# Side-chain swaps in a minibinder against a phage DNA packaging protein

Target, a phage DNA packaging protein (possibly one domain of it): MLSNVKITELDLDFVKNYLKVDHDADDALISMMIISAQNYIQTYLNKKFDEFDPLPAEFTIAALSLISQWYEHREIQTASISSKSELSYVFSGLLDVYRNWNDESYEVDA

Starting binder, 72 residues: SREAILEDFREFSRNNPRAKAAAAMVFAYLFGDLDIAREFVRKTPEARRYMRYRIERIPSEDVKRLFYRVLQ

Co-folded model of the target and the binder:
Amino acid sequence: MLSNVKITELDLDFVKNYLKVDHDADDALISMMIISAQNYIQTYLNKKFDEFDPLPAEFTIAALSLISQWYEHREIQTASISSKSELSYVFSGLLDVYRNWNDESYEVDA
Amino acid sequence: SREAILEDFREFSRNNPRAKAAAAMVFAYLFGDLDIAREFVRKTPEARRYMRYRIERIPSEDVKRLFYRVLQ
């Protein structure tokens, strides 16, 4: 099921169904979260999605994990979208094989 | 939903010890579910060894401690 949806194919309707959101009040917020998750993953990879054919399922599942967590906590805390170093600990196991390591200056601290 | 992402990680990691370790770290840290995290690696020694390898490279002692609890 997940393997059939590329990270570039994530749209509002798919993500709303994934989150079980049945109203339109958060449409703008969810749309922004999709873009933010895509941007975060490309920044972490140090590559653009168009450099991959096929696009790995790891990108989609990482994005949906981020969006799910951000949506669950949207009202409780300031969206700390970039606890960047801590999120890298979690996603490195999914993404590092795809990462361009030519940028030798990794952000190892926030 | 949480159920959807859990099913996807189970399918994604079914025969991949590195993916099992990654799933455990996602559920322990991102979703705060230690029991589910433990399930991903409990019966897969290679996944547990790979997870330990990654944990040892984390600079934050608090995060290391959380992930070591998954392996206990």
């Amino acid at each position: 099921m997940l393997s059939n949806v590329k990270i570039t194919e994530l749209d509002l309707d798919f993500v709303k169904n994934y989150l079980k959101v049945d109203h339109d009040a958060d449409d703008a917020l969810i749309s922004m979260m999709i873009i933010s998750a895509q941007n975060y993953i490309q920044t972490y990879l140090n590559k653009k999605f168009d450099e991959f054919d096929p696009l790995p399922a790891e990108f989609t599942i990482a994005a949906l994990s981020l969006i799910s967590q951000w949506y669950e906590h949207r009202e409780i805390q300031t969206a700390s979208i970039s606890s960047k170093s801590e999120l890298s600990y979690v996603f490195s196991g999914l993404l590092d094989v795809y990462r361009n390591w030519n940028d030798e200056s990794y952000e190892v601290d926030a | 939903s949480r159920e959807a992402i859990l099913e996807d990680f189970r399918e994604f990691s079914r025969n991949n010890p590195r993916a099992k370790a990654a799933a455990a770290m996602v559920f322990a840290y991102l979703f705060g579910d230690l029991d589910i995290a433990r399930e991903f690696v409990r019966k897969t020694p290679e996944a547990r060894r790979y997870m330990r390898y990654r944990i040892e490279r984390i600079p934050s002692e608090d995060v290391k401690r959380l992930f070591y609890r998954v392996l206990q």

The site is mostly helical. The binder's first helix runs past target Tyr18, Ile61 and Leu94, its second meets target Ser65, Gln69 and Val90, and later segments reach target Tyr89 and Ser92. All structures and binding effects here come from computation, not experiment. Each step makes swaps in the baseline, the best binder so far.

1. Q: Binder Asp8, in helix 1, touches target Leu2 and hydrogen-bonds to Tyr18; binder Ala22, in helix 2, meets target Gly93 and Leu94. What does p.Asp8Leu/p.Ala22Ile do? A: Computed binding goes down sharply, and the baseline stays. No reliable pose emerges. Either the loss of a polar group or crowding at position 22 could be responsible.

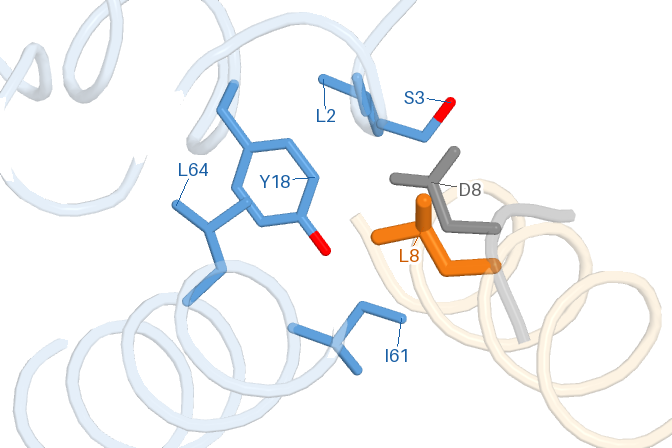
The p.Asp8Leu swap, old side chain gray and new orange, with target residues including Leu2, Tyr18 and Ile61 in blue. In every panel, a dashed line is a polar contact in that particular model; the text follows the consensus of the predictions, so the two can differ.

2. Q: Binder Leu30, in helix 2, rests against target Ser65 and Gln69. How does p.Leu30Phe fare? A: It is far inferior by the score and is dropped. The binder's placement becomes uncertain; a rigid ring may be too large for this spot.

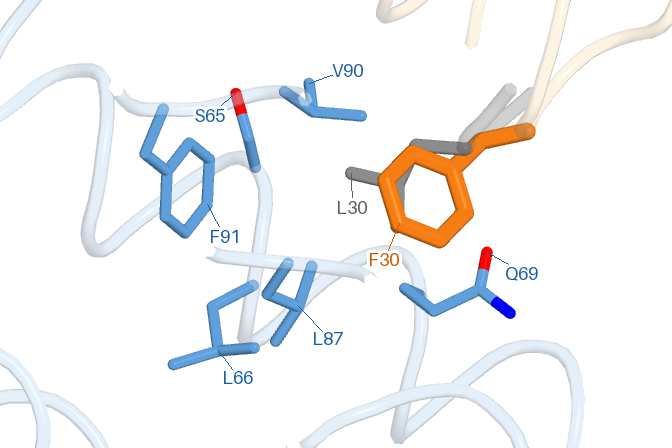
The p.Leu30Phe swap beside target Ser65, Leu66 and Gln69.

3. Q: Binder Phe9, in helix 1, lies on target Ile61 and Leu94. What follows from p.Phe9Leu? A: The swap is predicted to destabilize the complex, so Phe9 stays. The new contacts cannot be trusted, but leucine probably covers this hydrophobic patch less fully.

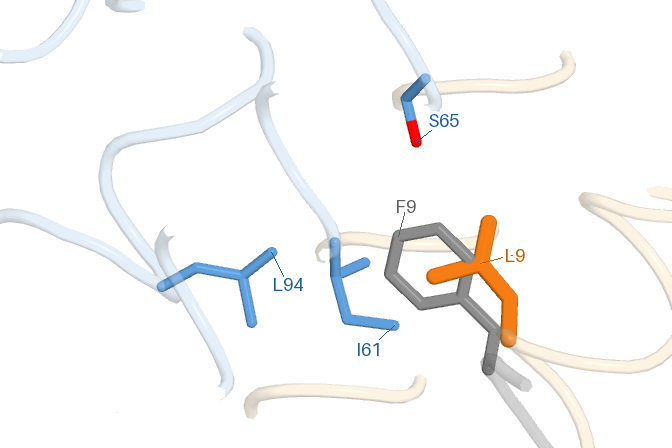
The p.Phe9Leu swap with target Ile61, Ser65 and Leu94.

4. Q: Binder Ala4, in helix 1, touches target Tyr18. What is the effect of p.Ala4Asn? A: Computed binding goes up, making this the baseline. Asn4 keeps the contact and adds hydrogen bonds with target Tyr18, including one to its backbone, which likely explains the gain. Elsewhere, binder Glu3 forms a salt bridge with target Lys20 and binder Asp8 reaches target Met1, while binder Ser1 loses its backbone bond to target Tyr18 and binder Val63 leaves target Tyr89.

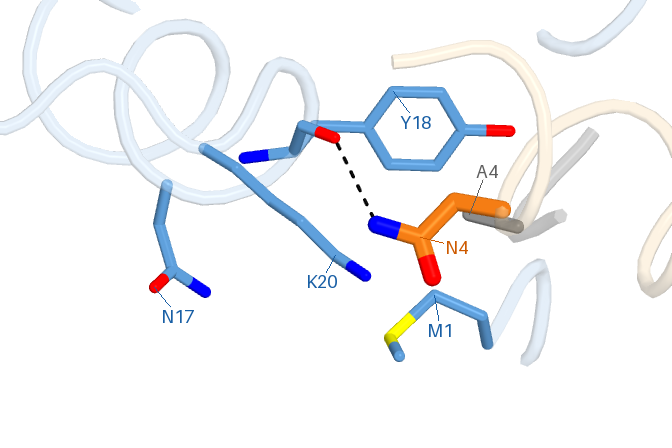
The p.Ala4Asn swap near target Asn17, Tyr18 and Lys20.

5. Q: Binder Asp8 now hydrogen-bonds to target Tyr18 and the backbone of Met1 and Leu2. Binder Phe12, a turn along, contacts target Glu58, Ile61 and Leu94. What about p.Asp8Val/p.Phe12Tyr? A: The pair is inferior by the score and is set aside. Tyr12 keeps the same partners, but Val8 only touches target Leu2 and Ile61. Binder Glu3 loses its salt bridge, and binder Asn4 and Ile5 each lose a hydrogen bond to target Tyr18. The thinner polar network is a plausible cause, though neither swap is isolated.

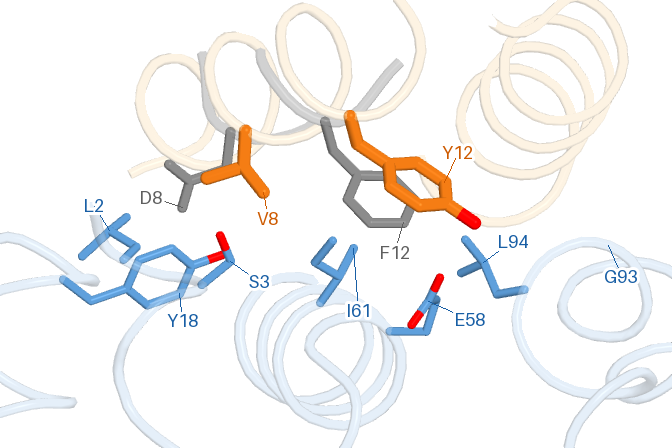
The p.Asp8Val/p.Phe12Tyr swaps among target Leu2, Tyr18, Glu58 and Ile61.

6. Q: Binder Arg54, in helix 4, hydrogen-bonds to target Ser92 and the Tyr89 backbone, while binder Asp8 holds target Met1, Leu2 and Tyr18. What does p.Asp8Tyr/p.Arg54Pro bring? A: It is predicted to destabilize the complex greatly and is discarded. There is no dependable pose. Proline may disrupt the helix, and tyrosine may not fit where aspartate sat.

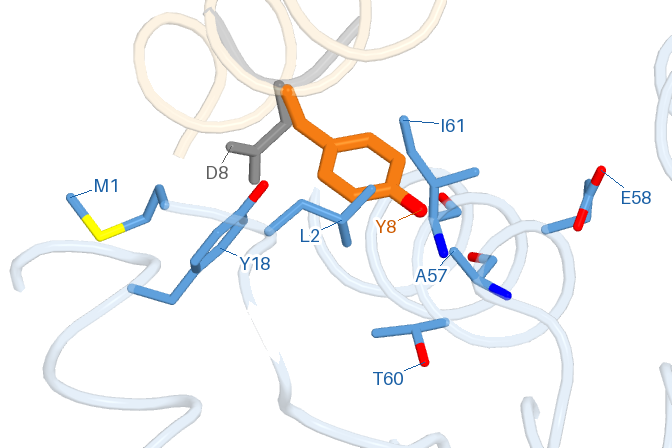
The p.Asp8Tyr swap laid onto the earlier design's pose, near target Met1, Leu2 and Tyr18.

7. Q: Binder Phe9 covers target Ile61 and Leu94, and binder Ile58, in a loop, leans on target Tyr89. How does p.Phe9Ile/p.Ile58Phe compare? A: By the score it is far inferior, so the baseline holds. Its contacts are unresolved. Step 3 suggests that removing the ring at position 9 contributes, but the loop swap's share is unknown.

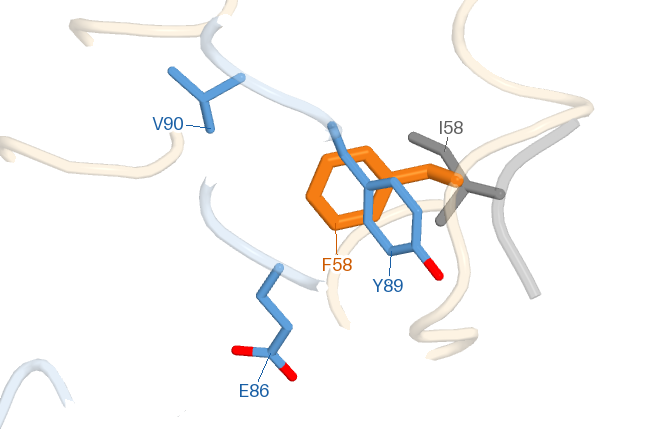
The p.Ile58Phe swap overlaid on the earlier design's pose, with target Glu86, Tyr89 and Val90.

8. Q: Binder Asp8 bonds to target Met1, Leu2 and Tyr18 and also touches Ile61. What happens with p.Asp8Glu? A: Computed binding goes down steeply, and Asp8 is kept. No convincing arrangement is found. Since the charge is unchanged, length probably matters: an extra methylene could carry the carboxylate past its partners.

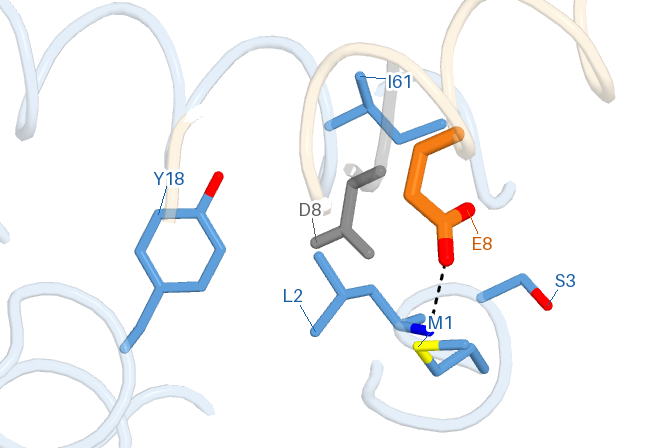
The p.Asp8Glu swap beside target Met1, Leu2 and Tyr18.

9. Q: Binder Phe12 meets target Glu58, Ile61 and Leu94; binder Phe31, in helix 2, meets target Ser68 and Gln69. What comes of p.Phe12Ala/p.Phe31Ile? A: Strong destabilization of the complex is predicted, and neither swap is retained. The binder cannot be placed with confidence. Removing both rings presumably sacrifices buried surface, though their costs cannot be separated.

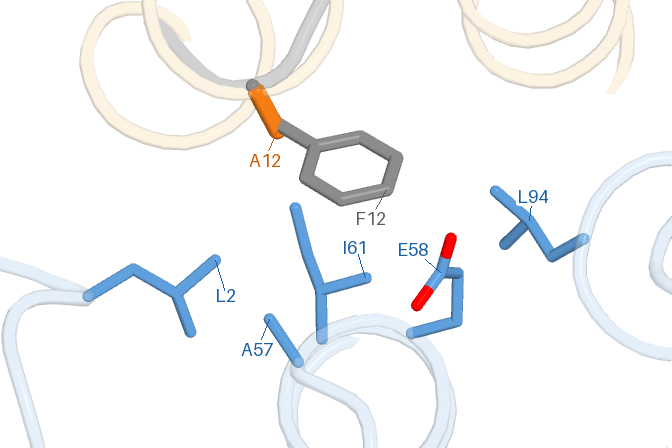
The p.Phe12Ala swap set onto the earlier design's pose, near target Glu58, Ile61 and Leu94.

10. Q: Binder Ile5, in helix 1, sits against target Leu64 and Ser65, and its backbone bonds to target Tyr18. What does p.Ile5Ala do? A: The variant is far inferior by the score and is rejected. Its pose is uncertain, but a lone methyl group likely leaves a gap against the target helix.

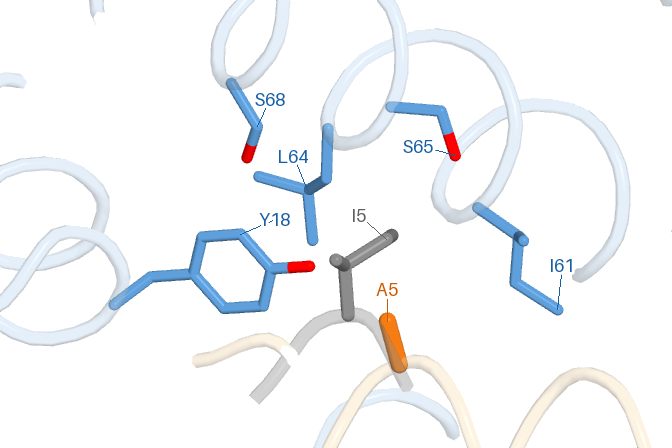
The p.Ile5Ala swap with target Tyr18, Leu64 and Ser65.

11. Q: In helix 2, binder Tyr29 hydrogen-bonds to target Glu86 and touches Leu87 and Val90, while binder Phe31 contacts target Ser68 and Gln69. How does p.Tyr29Thr/p.Phe31Met fare? A: Computed binding goes far down, leaving the baseline unchanged. No trustworthy contacts can be read. Threonine may lack tyrosine's reach, and flexible methionine may replace a flat ring poorly.

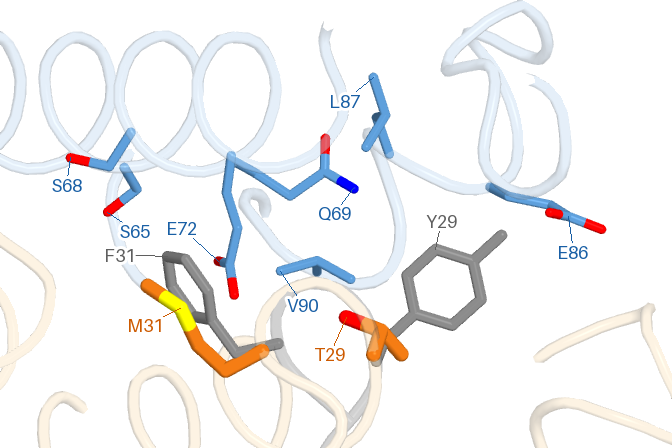
The p.Tyr29Thr/p.Phe31Met swaps laid onto the earlier design's pose, with target Gln69, Glu86 and Val90.

12. Q: Binder Val26, in helix 2, touches target Val90. What follows from p.Val26Phe? A: It is predicted to destabilize the complex severely, so Val26 remains. The model settles on no clear pose, perhaps because the ring pushes closely spaced helices apart.

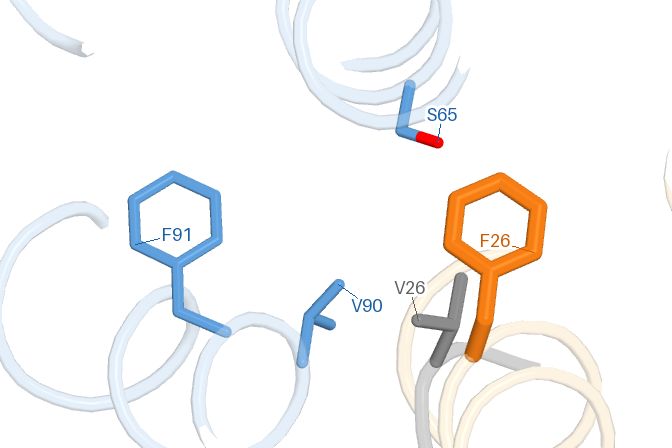
The p.Val26Phe swap near target Ser65, Val90 and Phe91.

13. Q: Binder Asp8 engages target Met1, Leu2 and Tyr18, and binder Phe31 lies along target Ser68 and Gln69. What about p.Asp8Ala/p.Phe31Tyr? A: This pair is far inferior by the score and is not carried forward. Its placement is unreliable. Alanine cannot make aspartate's side-chain hydrogen bonds, a likely cost, though the added hydroxyl at position 31 may also matter.

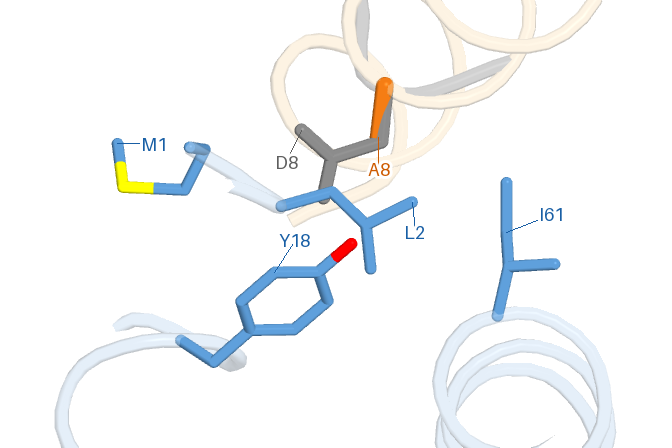
The p.Asp8Ala swap overlaid on the earlier design's pose, beside target Met1, Leu2 and Tyr18.

14. Q: Binder Ile5 contacts target Tyr18, Leu64 and Ser65; binder Ala19, in helix 2, has no consistent partner. What is the effect of p.Ile5Val/p.Ala19Ile? A: Computed binding goes up sharply, and both swaps enter the baseline. Val5 keeps the backbone bond and nestles against target Tyr18 and Ser65, while Ile19 only grazes target Glu58 and Leu94. Binder Arg18 gains a salt bridge to target Glu58 and a hydrogen bond to the Gly93 backbone, and binder Ser1 regains its bond to target Tyr18. Binder Asp8 and Phe12 lose target Met1 and Leu94, respectively. Valine may retain bulk that alanine lacked while letting the helices resettle, but neither swap can be credited alone.

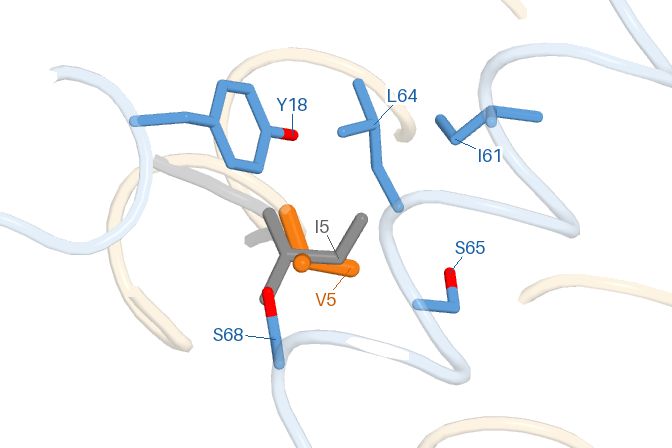
The p.Ile5Val swap with target Tyr18, Leu64 and Ser65.

15. Q: In helix 1, binder Glu7 makes no lasting target contact, and binder Phe9 rests on target Ile61 and Leu94. What does p.Glu7Arg/p.Phe9Ala bring? A: It is predicted to destabilize the complex greatly, and the baseline stands. No firm pose results. Uncovering the hydrophobic patch would fit steps 3 and 7, although the charge reversal may contribute.

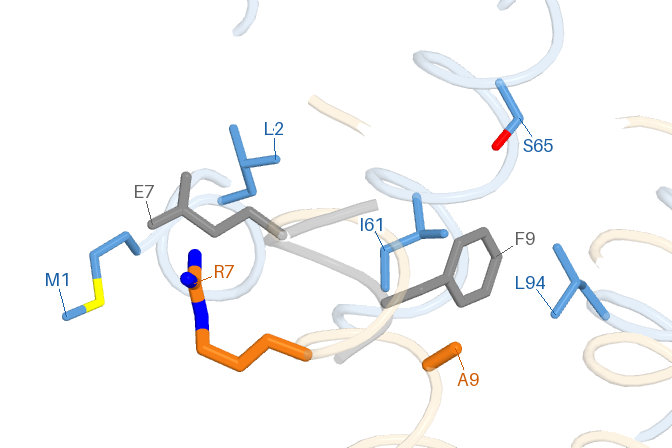
The p.Glu7Arg/p.Phe9Ala swaps with target Met1, Leu2, Ile61 and Leu94.

16. Q: Binder Glu3, in helix 1, forms a salt bridge with target Lys20. Binder Arg54 forms another with target Asp96, bonds to Ser92 and touches Gly93. How does p.Glu3Asp/p.Arg54Tyr compare? A: It is superior by the score and becomes the baseline. Asp3 merely brushes target Lys20, and Tyr54 lies against target Ser92 and Gly93. Binder Val26 gains contact with target Phe91, and binder Phe31 with target Ser65. Better packing may outweigh the lost salt bridges, but the contacts do not fully explain the gain or show which swap supplies it.

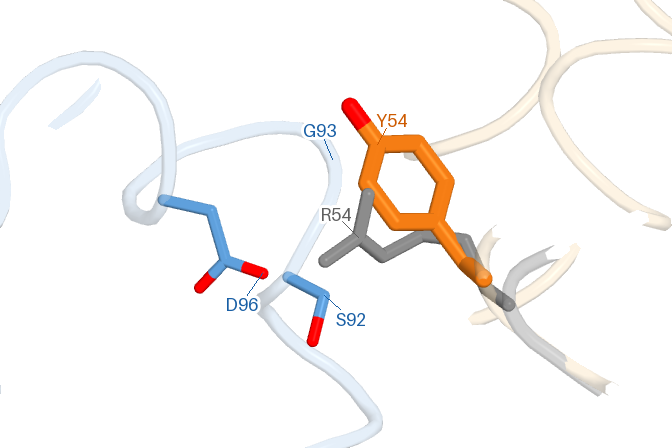
The p.Arg54Tyr swap beside target Ser92, Gly93 and Asp96.

The best design overall comes from step 16 and carries p.Glu3Asp/p.Ala4Asn/p.Ile5Val/p.Ala19Ile/p.Arg54Tyr. It is far superior to the start by the score, and its interface is predicted with confidence.

Final binder: SRDNVLEDFREFSRNNPRIKAAAAMVFAYLFGDLDIAREFVRKTPEARRYMRYYIERIPSEDVKRLFYRVLQ

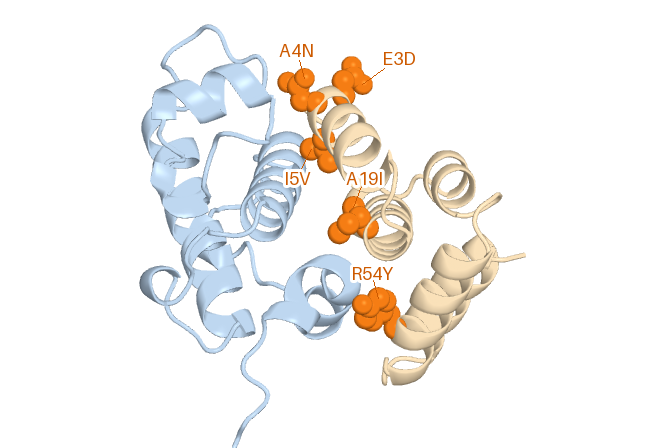
The whole final complex, target pale blue and binder pale orange, with side chains that differ from the start as orange spheres.

The predictions favor a binder whose first helix combines precise hydrogen bonding with hydrophobic cover. Around target Tyr18, that means binder Asn4, a short carboxylate at Asp8 and a branched aliphatic side chain at position 5. Over target Ile61 and Leu94, it means the ring of binder Phe9, with Phe12 alongside.

In binder helix 2, they favor moderately sized aliphatic side chains, with Val26 against target Phe91 and Leu30 against target Ser65 and Gln69. Binder Arg18 pairs with target Glu58 in the model, though it is never varied. Support for binder Asp3, Val5, Ile19 and Tyr54, and for keeping Phe12, Tyr29 and Phe31, comes only from paired swaps.

The predictions argue against phenylalanine at binder position 26 or 30, alanine at position 5, removing the ring at position 9, and replacing Asp8, even with glutamate.